Q: The target is a bacterial heavy metal-binding domain-containing protein, or possibly one domain of it, and the binder is a nanobody.

Target sequence: MTSNSLLDREIIGALGNVTGISATAASTDKGFRKAEQEALADIMRQGIQMGANAIVDLKMTTGSYEQQGSQWMVSKVVYYGTAVKV

Starting nanobody: QVQLVESGGGLVQAGGSLRLSCAASGRTFSRATMAWFRQAPGKEREFVAAVNPNGIPNYADSVKGRFTISRDNAKNTVFLQMNSLKPEDTAVYYCAAIRVYRNYGSIPLDYYWGQGTQVTVSS

The two are predicted to dock like this:
């Protein structure tokens, strides 16, 4: 089982949970890649705003829904983890 | 190694404007998120604004609509345009470069700090 913590460092304090959510609701591979980058940038932004020097236990999931006014299923990308000081 | 030098601070009347600059040296500027933080006397350093390598900005709620962060990667410089300044904006403003890389299950955020520039907003 792979560790989700930073290599060679101990966590000194947990600052809180952080979640990054894409602005793009993706229905294509290209849109999904854009959404993934957006969600990653968003979780990094939250970590920076909290003064974190790492985000650990990082995971990615998707939330899928039918887009209003469309027959297409779309997905937002969500990253989540814990903002910490190490 | 990144070295950061802030400039553009000073004394300004409430309602006025200032433009802060941060000149960066080092190989990693284009890959870093650039940010401004500030610290008022007796308070903890707080986030003001950041701009990622792709030019996407974000702001603290207290400064949204008044401050604009931008970067010029050709000149290795980040700017903070501060409009509609209030006395509560009085602080030392620090430029930061944040090197971000993805590790297995984590995102290290390595901060490199400038020396700071004083902004004083008088009534």
């Amino acid at each position: 089982m792979t560790s989700n913590s930073l290599l060679d460092r101990e966590i000194i304090g947990a600052l809180g949970n952080v979640t990054g959510i894409s602005a793009t609701a993706a229905s294509t591979d290209k849109g999904f890649r854009k959404a993934e980058q957006e969600a990653l940038a968003d979780i990094m932004r939250q970590g920076i705003q909290m003064g974190a020097n790492a985000i650990v236990d990082l995971k990615m999931t998707t939330g899928s829904y039918e887009q209003q006014g469309s027959q297409w299923m779309v997905s937002k990308v969500v990253y989540y983890g814990t903002a910490v000081k190490v | 190694q990144v070295q950061l030098v802030e400039s553009g601070g000073g004394l300004v009347q409430a309602g006025g404007s200032l433009r802060l600059s941060c000149a960066a040296s080092g190989r990693t500027f284009s890959r870093a998120t650039m940010a401004w933080f500030r610290q008022a006397p007796g308070k903890e350093r707080e986030f003001v604004a950041a701009v990622n390598p792709n030019g996407i900005p974000n702001y603290a709620d207290s400064v949204k609509g008044r401050f604009t962060i931008s970067r010029d990667n050709a000149k290795n410089t980040v700017f903070l345009q501060m409009n509609s300044l209030k006395p509560e904006d009085t602080a030392v403003y620090y430029c930061a470069a944040i090197r971000v890389y993805r590790n297995y299950g984590s995102i290290p955020l390595d901060y490199y700090w400038g020396q700071g520039t004083q902004v004083t907003v008088s009534s």

Where is the site?

A: It spans a target helix bearing Met44, Arg45 and Ile48, the strand and loop from Asn53 to Leu58, and a loop near the N-terminus. Numbering runs sequentially along each chain, without an antibody scheme. All structures and outcomes here are a model's predictions, plausible but untested by experiment.

Q: The starting nanobody is the parent until a variant improves on it. What happens in CDR3 with isoleucine 98 to threonine, asparagine 103 to leucine and serine 106 to arginine?

A: Predicted affinity decreases sharply. In the parent, Ile98 rests against target Ile48 and Ser106 against target Val56, while Asn103 has no consistent partner. The model cannot place this variant reliably, and no single change can be blamed.

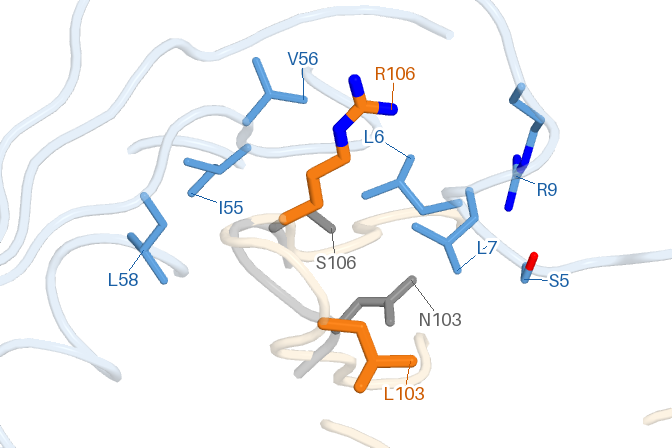
Serine 106 to arginine and asparagine 103 to leucine, with old side chains gray, new ones orange, and target residues including Leu6, Leu7 and Val56 blue. Here and below, any dashes link polar atoms that lie close in one sampled model; the discussion ignores those that don't recur across predictions.

Q: What about tyrosine 104 to phenylalanine, leucine 109 to valine and aspartate 110 to histidine, also in CDR3?

A: This is expected to be a much weaker binder. The parent's Tyr104 only grazes target Asn4 and its Asp110 lacks a steady contact, but Leu109 lies against target Ala52 and Asn53, pairing backbones with the latter. A shorter side chain might disturb that fit, though the variant's placement is too uncertain to tell.

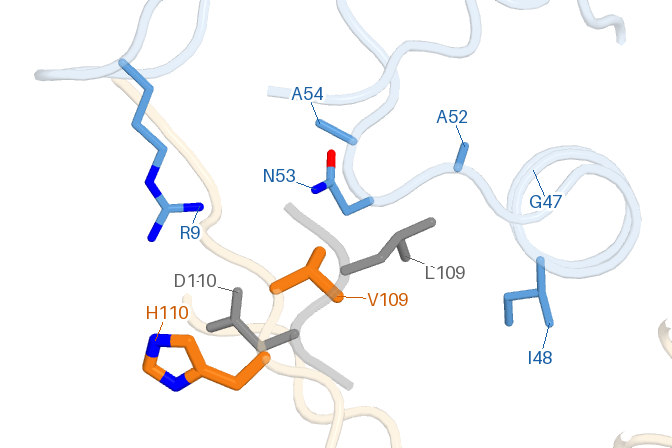
Leucine 109 to valine and aspartate 110 to histidine, overlaid on the parent's pose near target Arg9, Ala52 and Asn53.

Q: And serine 106 to lysine alone?

A: That is predicted to weaken binding. No dependable pose emerges, but a long, charged side chain may suit hydrophobic target Val56 less well than the small serine does.

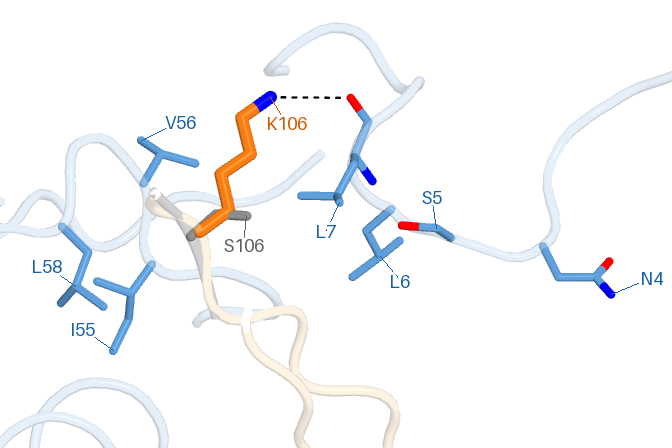
Serine 106 to lysine, with target Leu6, Ile55 and Val56.

Q: How do asparagine 52 to leucine in CDR2, and glycine 105 to histidine and tyrosine 111 to isoleucine in CDR3, fare together?

A: The variant is less likely to bind, by the model. The parent's Asn52 has no stable contact, Gly105 forms backbone hydrogen bonds with target Asp57 and Leu58, and Tyr111 bonds to the backbone of target Ala52. A side chain replacing glycine could crowd the paired backbones, but without a trustworthy structure that is conjecture.

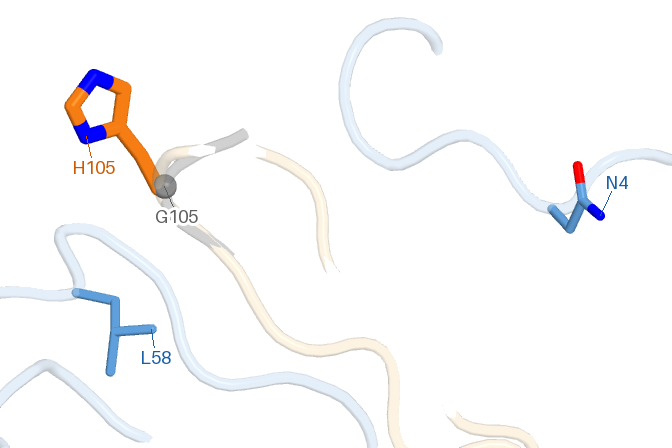
Glycine 105 to histidine, with target Asn4 and Leu58.

Q: What does asparagine 103 to tyrosine do?

A: Predicted affinity is about the same, so the parent stays. Tyrosine reaches target Leu7 from a previously unengaged position, while binder Arg102 loses its packing against target Tyr79. The gain and loss may cancel.

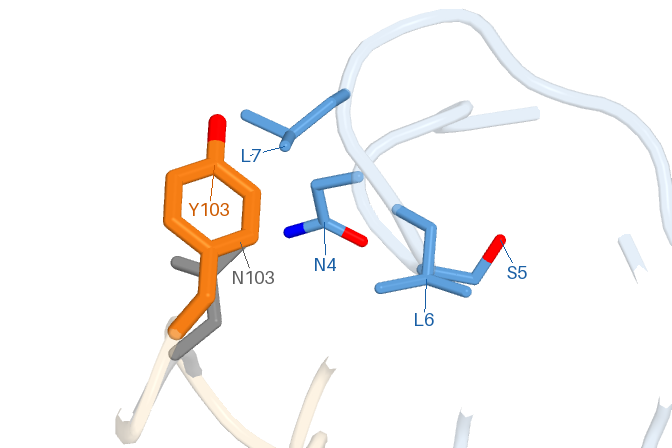
Asparagine 103 to tyrosine, with target Leu6 and Leu7.

Q: What of asparagine 52 to proline and asparagine 58 to leucine in CDR2, plus asparagine 103 to serine?

A: Together they are expected to reduce affinity greatly. Of these binder residues, only Asn58 has a steady partner in the parent, target Arg45. Proline might distort CDR2, but the variant has no convincing pose and the cause stays open.

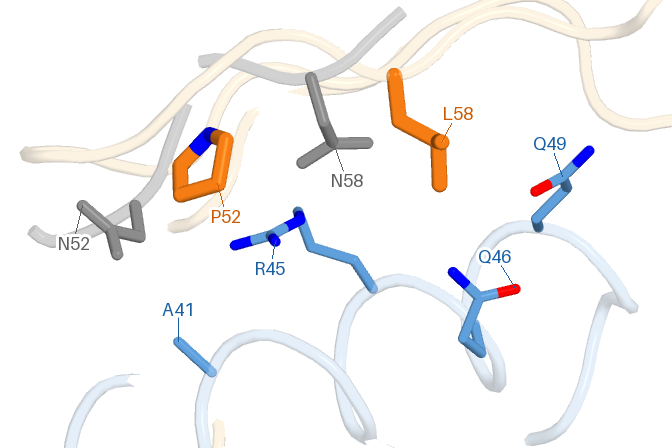
Asparagine 58 to leucine and asparagine 52 to proline, with target Ala41, Arg45 and Gln49.

Q: And valine 100 to glycine, aspartate 110 to tyrosine and tyrosine 111 to lysine, all in CDR3?

A: By the model, this variant is far less likely to bind. It gives up the valine that covers target Met44 and the ring that lies against target Ala52 and Asn53. Either loss could matter, but the new contacts cannot be assigned with confidence.

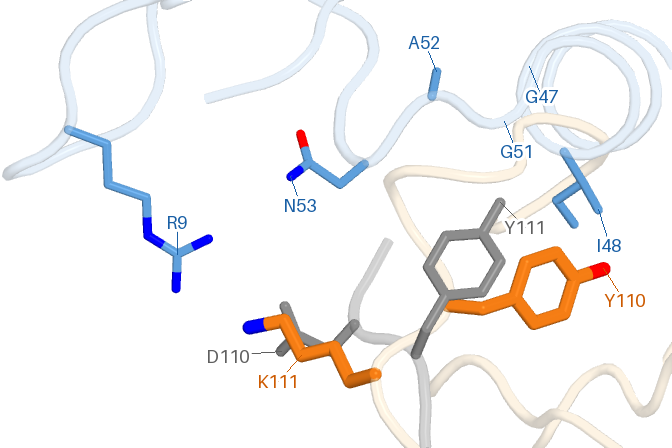
Tyrosine 111 to lysine and aspartate 110 to tyrosine, overlaid on the parent's pose near target Arg9, Ala52 and Asn53.

Q: What about tyrosine 111 to phenylalanine alone?

A: Predicted affinity decreases steeply. Phenylalanine lacks the hydroxyl that bonds to the backbone of target Ala52, and the model no longer settles on a pose. This suggests that the starting interface depends on that bond.

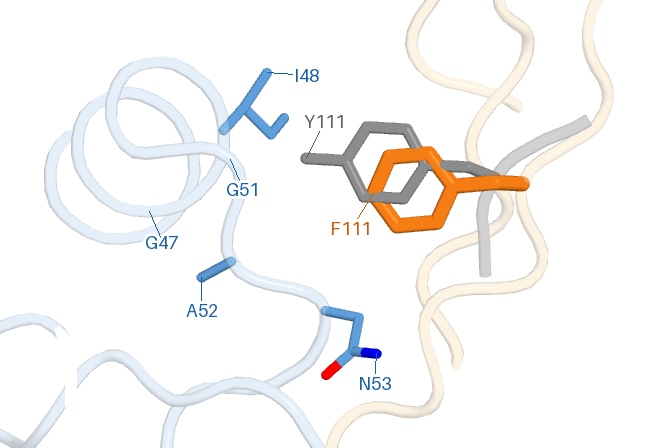
Tyrosine 111 to phenylalanine, overlaid on the parent's pose near target Ile48, Ala52 and Asn53.

Q: How does proline 108 to leucine, in CDR3, fare?

A: It is predicted to strengthen binding greatly, and this variant becomes the parent. Proline touches target Leu6, whereas leucine settles against target Leu7. A larger, more flexible hydrophobic side chain may fit this target loop better, and removing proline may ease the neighbouring backbone pairing.

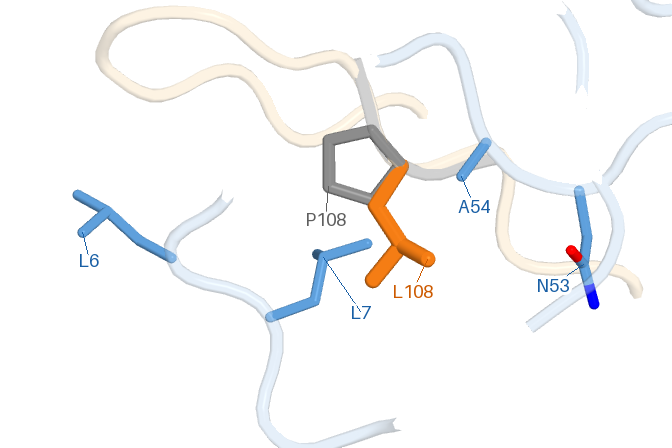
Proline 108 to leucine, with target Leu6, Leu7 and Asn53.

Q: With Leu108 carried forward, what does asparagine 54 to phenylalanine in CDR2 do?

A: Expected affinity is essentially unchanged, and the change is not kept. Neither side chain holds a contact with the target, so the ring seems to have nothing to cover.

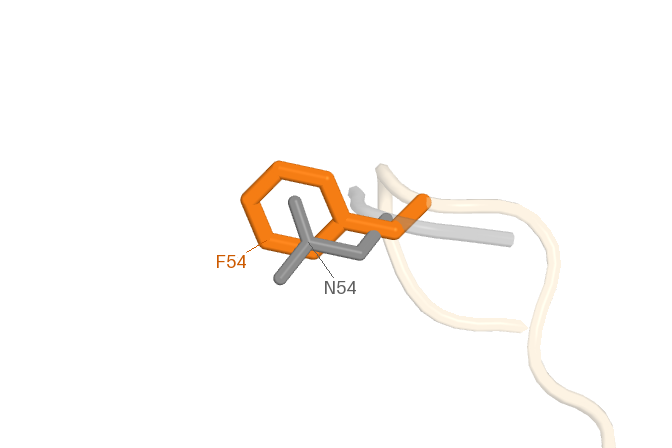
Asparagine 54 to phenylalanine, with no target residue near enough to draw.

Q: What about asparagine 58 to valine, asparagine 103 to threonine and tyrosine 111 to phenylalanine?

A: This is expected to be a stronger binder, and all three changes pass into the new parent. Val58 gives up asparagine's hydrogen bond to target Gln49 but packs against target Ala41 as well as Arg45. Thr103 meets target Leu6, where asparagine only brushes target Leu7. Phe111 stays against target Asn53 without the bond to Ala52.

Elsewhere, binder Phe37, Phe47 and Ile56 gain contacts with target Ile48, Arg45 and Gln37 respectively, while binder Ile98 leaves target Ile48. No change can take sole credit. Phe111, so costly in the starting nanobody, may be tolerated because Leu108 and the broader helix packing now support the interface.

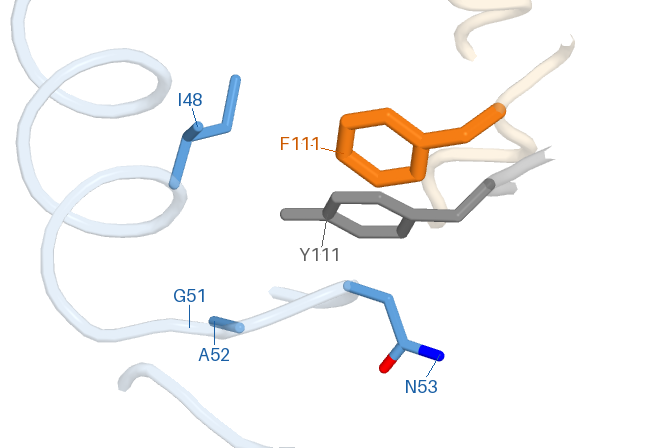
Tyrosine 111 to phenylalanine, with target Ile48, Ala52 and Asn53.

Q: And asparagine 54 to phenylalanine on this parent?

A: Predicted affinity again holds about level, so asparagine stays. The ring now leans on target Gln37, which asparagine scarcely reaches, but covering that polar side chain apparently adds little.

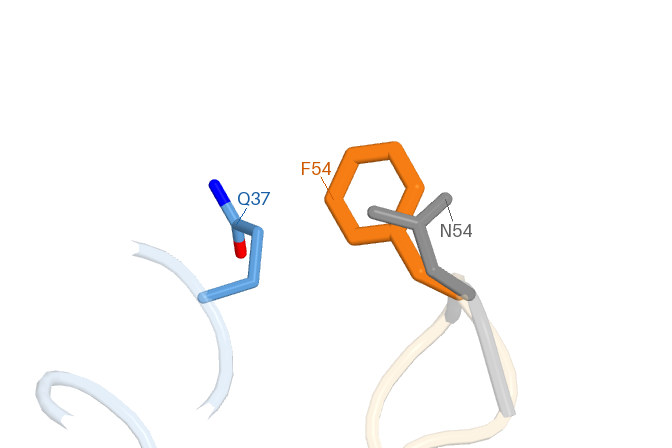
Asparagine 54 to phenylalanine, with target Gln37.

Q: What does serine 106 to valine do?

A: The variant is about as likely to bind as the parent, by the model, and is not kept. Valine retains the contact with target Val56 and adds target Leu6, while binder Leu108 loses touch with target Arg9. Compared with lysine earlier, a compact side chain seems acceptable here.

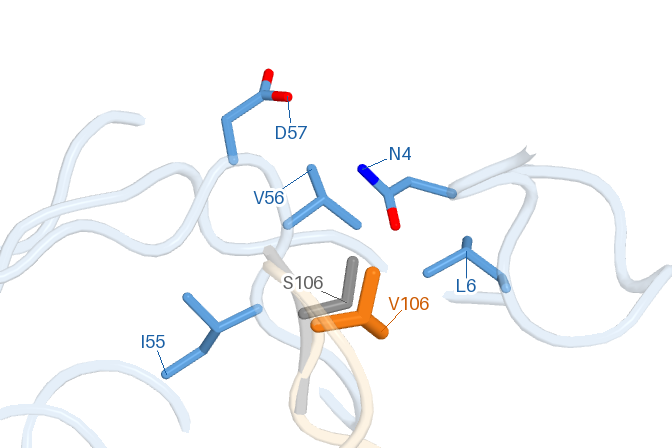
Serine 106 to valine, with target Leu6 and Val56.

Q: How about tyrosine 59 to tryptophan in CDR2, with aspartate 110 to glycine and phenylalanine 111 to glutamine?

A: The combination is expected to reduce affinity. In this parent, Asp110 forms a salt bridge with target Arg9, which glycine cannot make. Trp59 loses tyrosine's faint contact with target Arg45. Gln111 trades packing on target Asn53 for Ile48 and restores the bond to the backbone of Ala52.

Binder Phe47 also loses target Ile48 and Gln49, and binder Ile56 swaps target Glu38 for Lys34. New contacts from binder Asn54 to target Gln37 and binder Ile98 to target Ile48 apparently do not compensate. The missing salt bridge is one plausible cause among several.

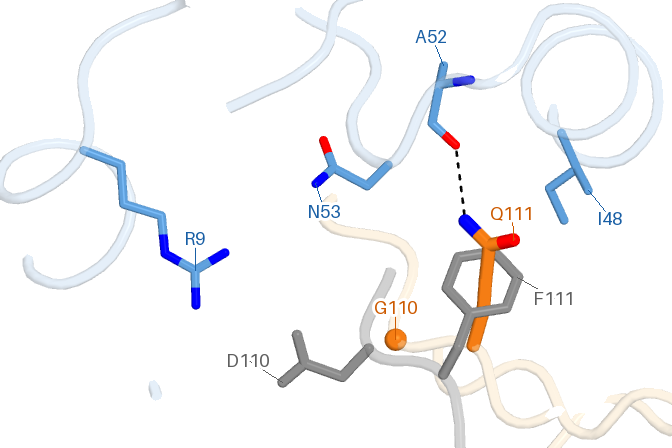
Phenylalanine 111 to glutamine and aspartate 110 to glycine, with target Arg9, Ile48, Ala52 and Asn53.

Q: And aspartate 110 to phenylalanine alone?

A: That is predicted to weaken binding severely. An uncharged ring replaces the carboxylate paired with target Arg9, and the model finds no reliable arrangement. The charge pair probably matters, though added bulk may also hurt.

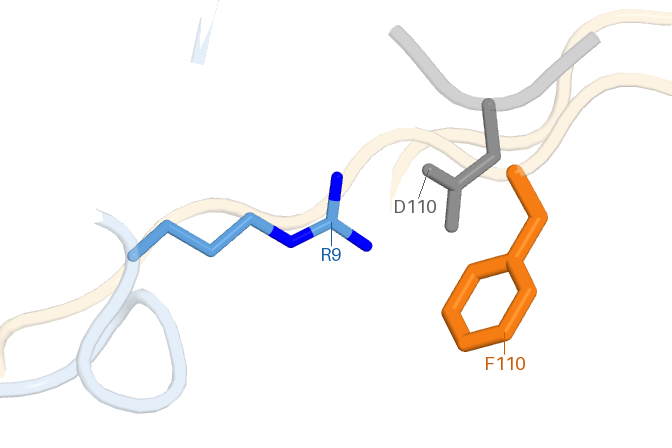
Aspartate 110 to phenylalanine, overlaid on the parent's pose near target Arg9.

Q: What happens with valine 58 to serine?

A: A much weaker binder is expected. Serine still touches target Arg45 but loses Ala41. Valine's branched hydrocarbon probably covers this patch of helix in a way that a small polar side chain cannot.

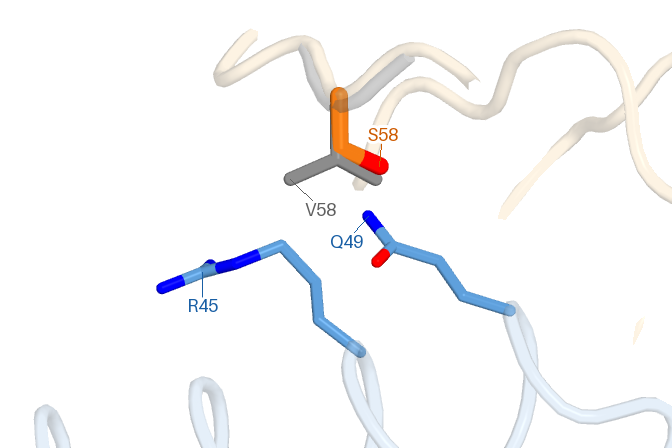
Valine 58 to serine, with the parent overlaid on the variant's pose near target Arg45 and Gln49.

Q: Which design is best overall?

A: It combines asparagine 58 to valine, asparagine 103 to threonine, proline 108 to leucine and tyrosine 111 to phenylalanine. It is expected to be a far stronger binder than the starting nanobody, and its interface is modelled with confidence.

Final nanobody: QVQLVESGGGLVQAGGSLRLSCAASGRTFSRATMAWFRQAPGKEREFVAAVNPNGIPVYADSVKGRFTISRDNAKNTVFLQMNSLKPEDTAVYYCAAIRVYRTYGSILLDFYWGQGTQVTVSS

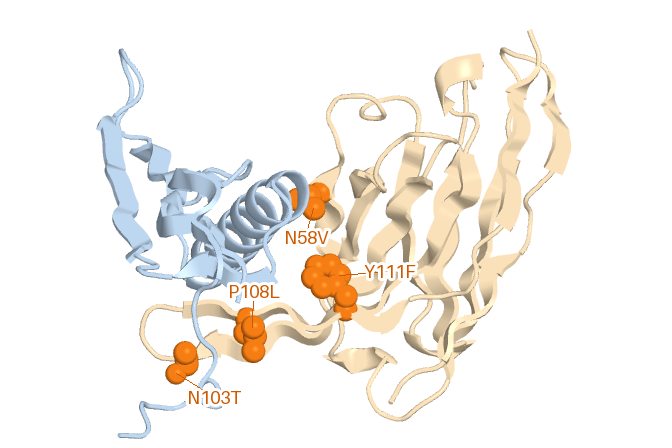
The whole final complex, with the target pale blue, the binder pale orange and side chains that differ from the start as orange spheres.

Q: What does this target want from a binder?

A: The predictions favor a CDR3 that pairs backbones with the target: binder Gly105 with target Asp57 and Leu58, binder Ile107 with target Ile55, and binder Leu109 with target Asn53. Facing the target's N-terminal loop, they favor hydrophobic leucine at binder position 108 and acidic aspartate at 110, opposite target Arg9. Binder Arg102 adds a salt bridge to target Glu36 and a hydrogen bond to target Tyr79.

Along the helix they favor nonpolar packing, most clearly from binder Val58 on target Ala41 and Arg45, alongside the binder's Ile56, Val100 and framework Phe37 and Phe47. Binder position 106 seems best kept compact, and an aromatic ring at 111 covers target Asn53, its hydroxyl dispensable only in the improved design.

In the binder, the predictions argue against a long positive side chain at 106, proline at 108, serine at 58 and loss of the negative charge at 110. An added ring at 54 or 103 brings no predicted gain.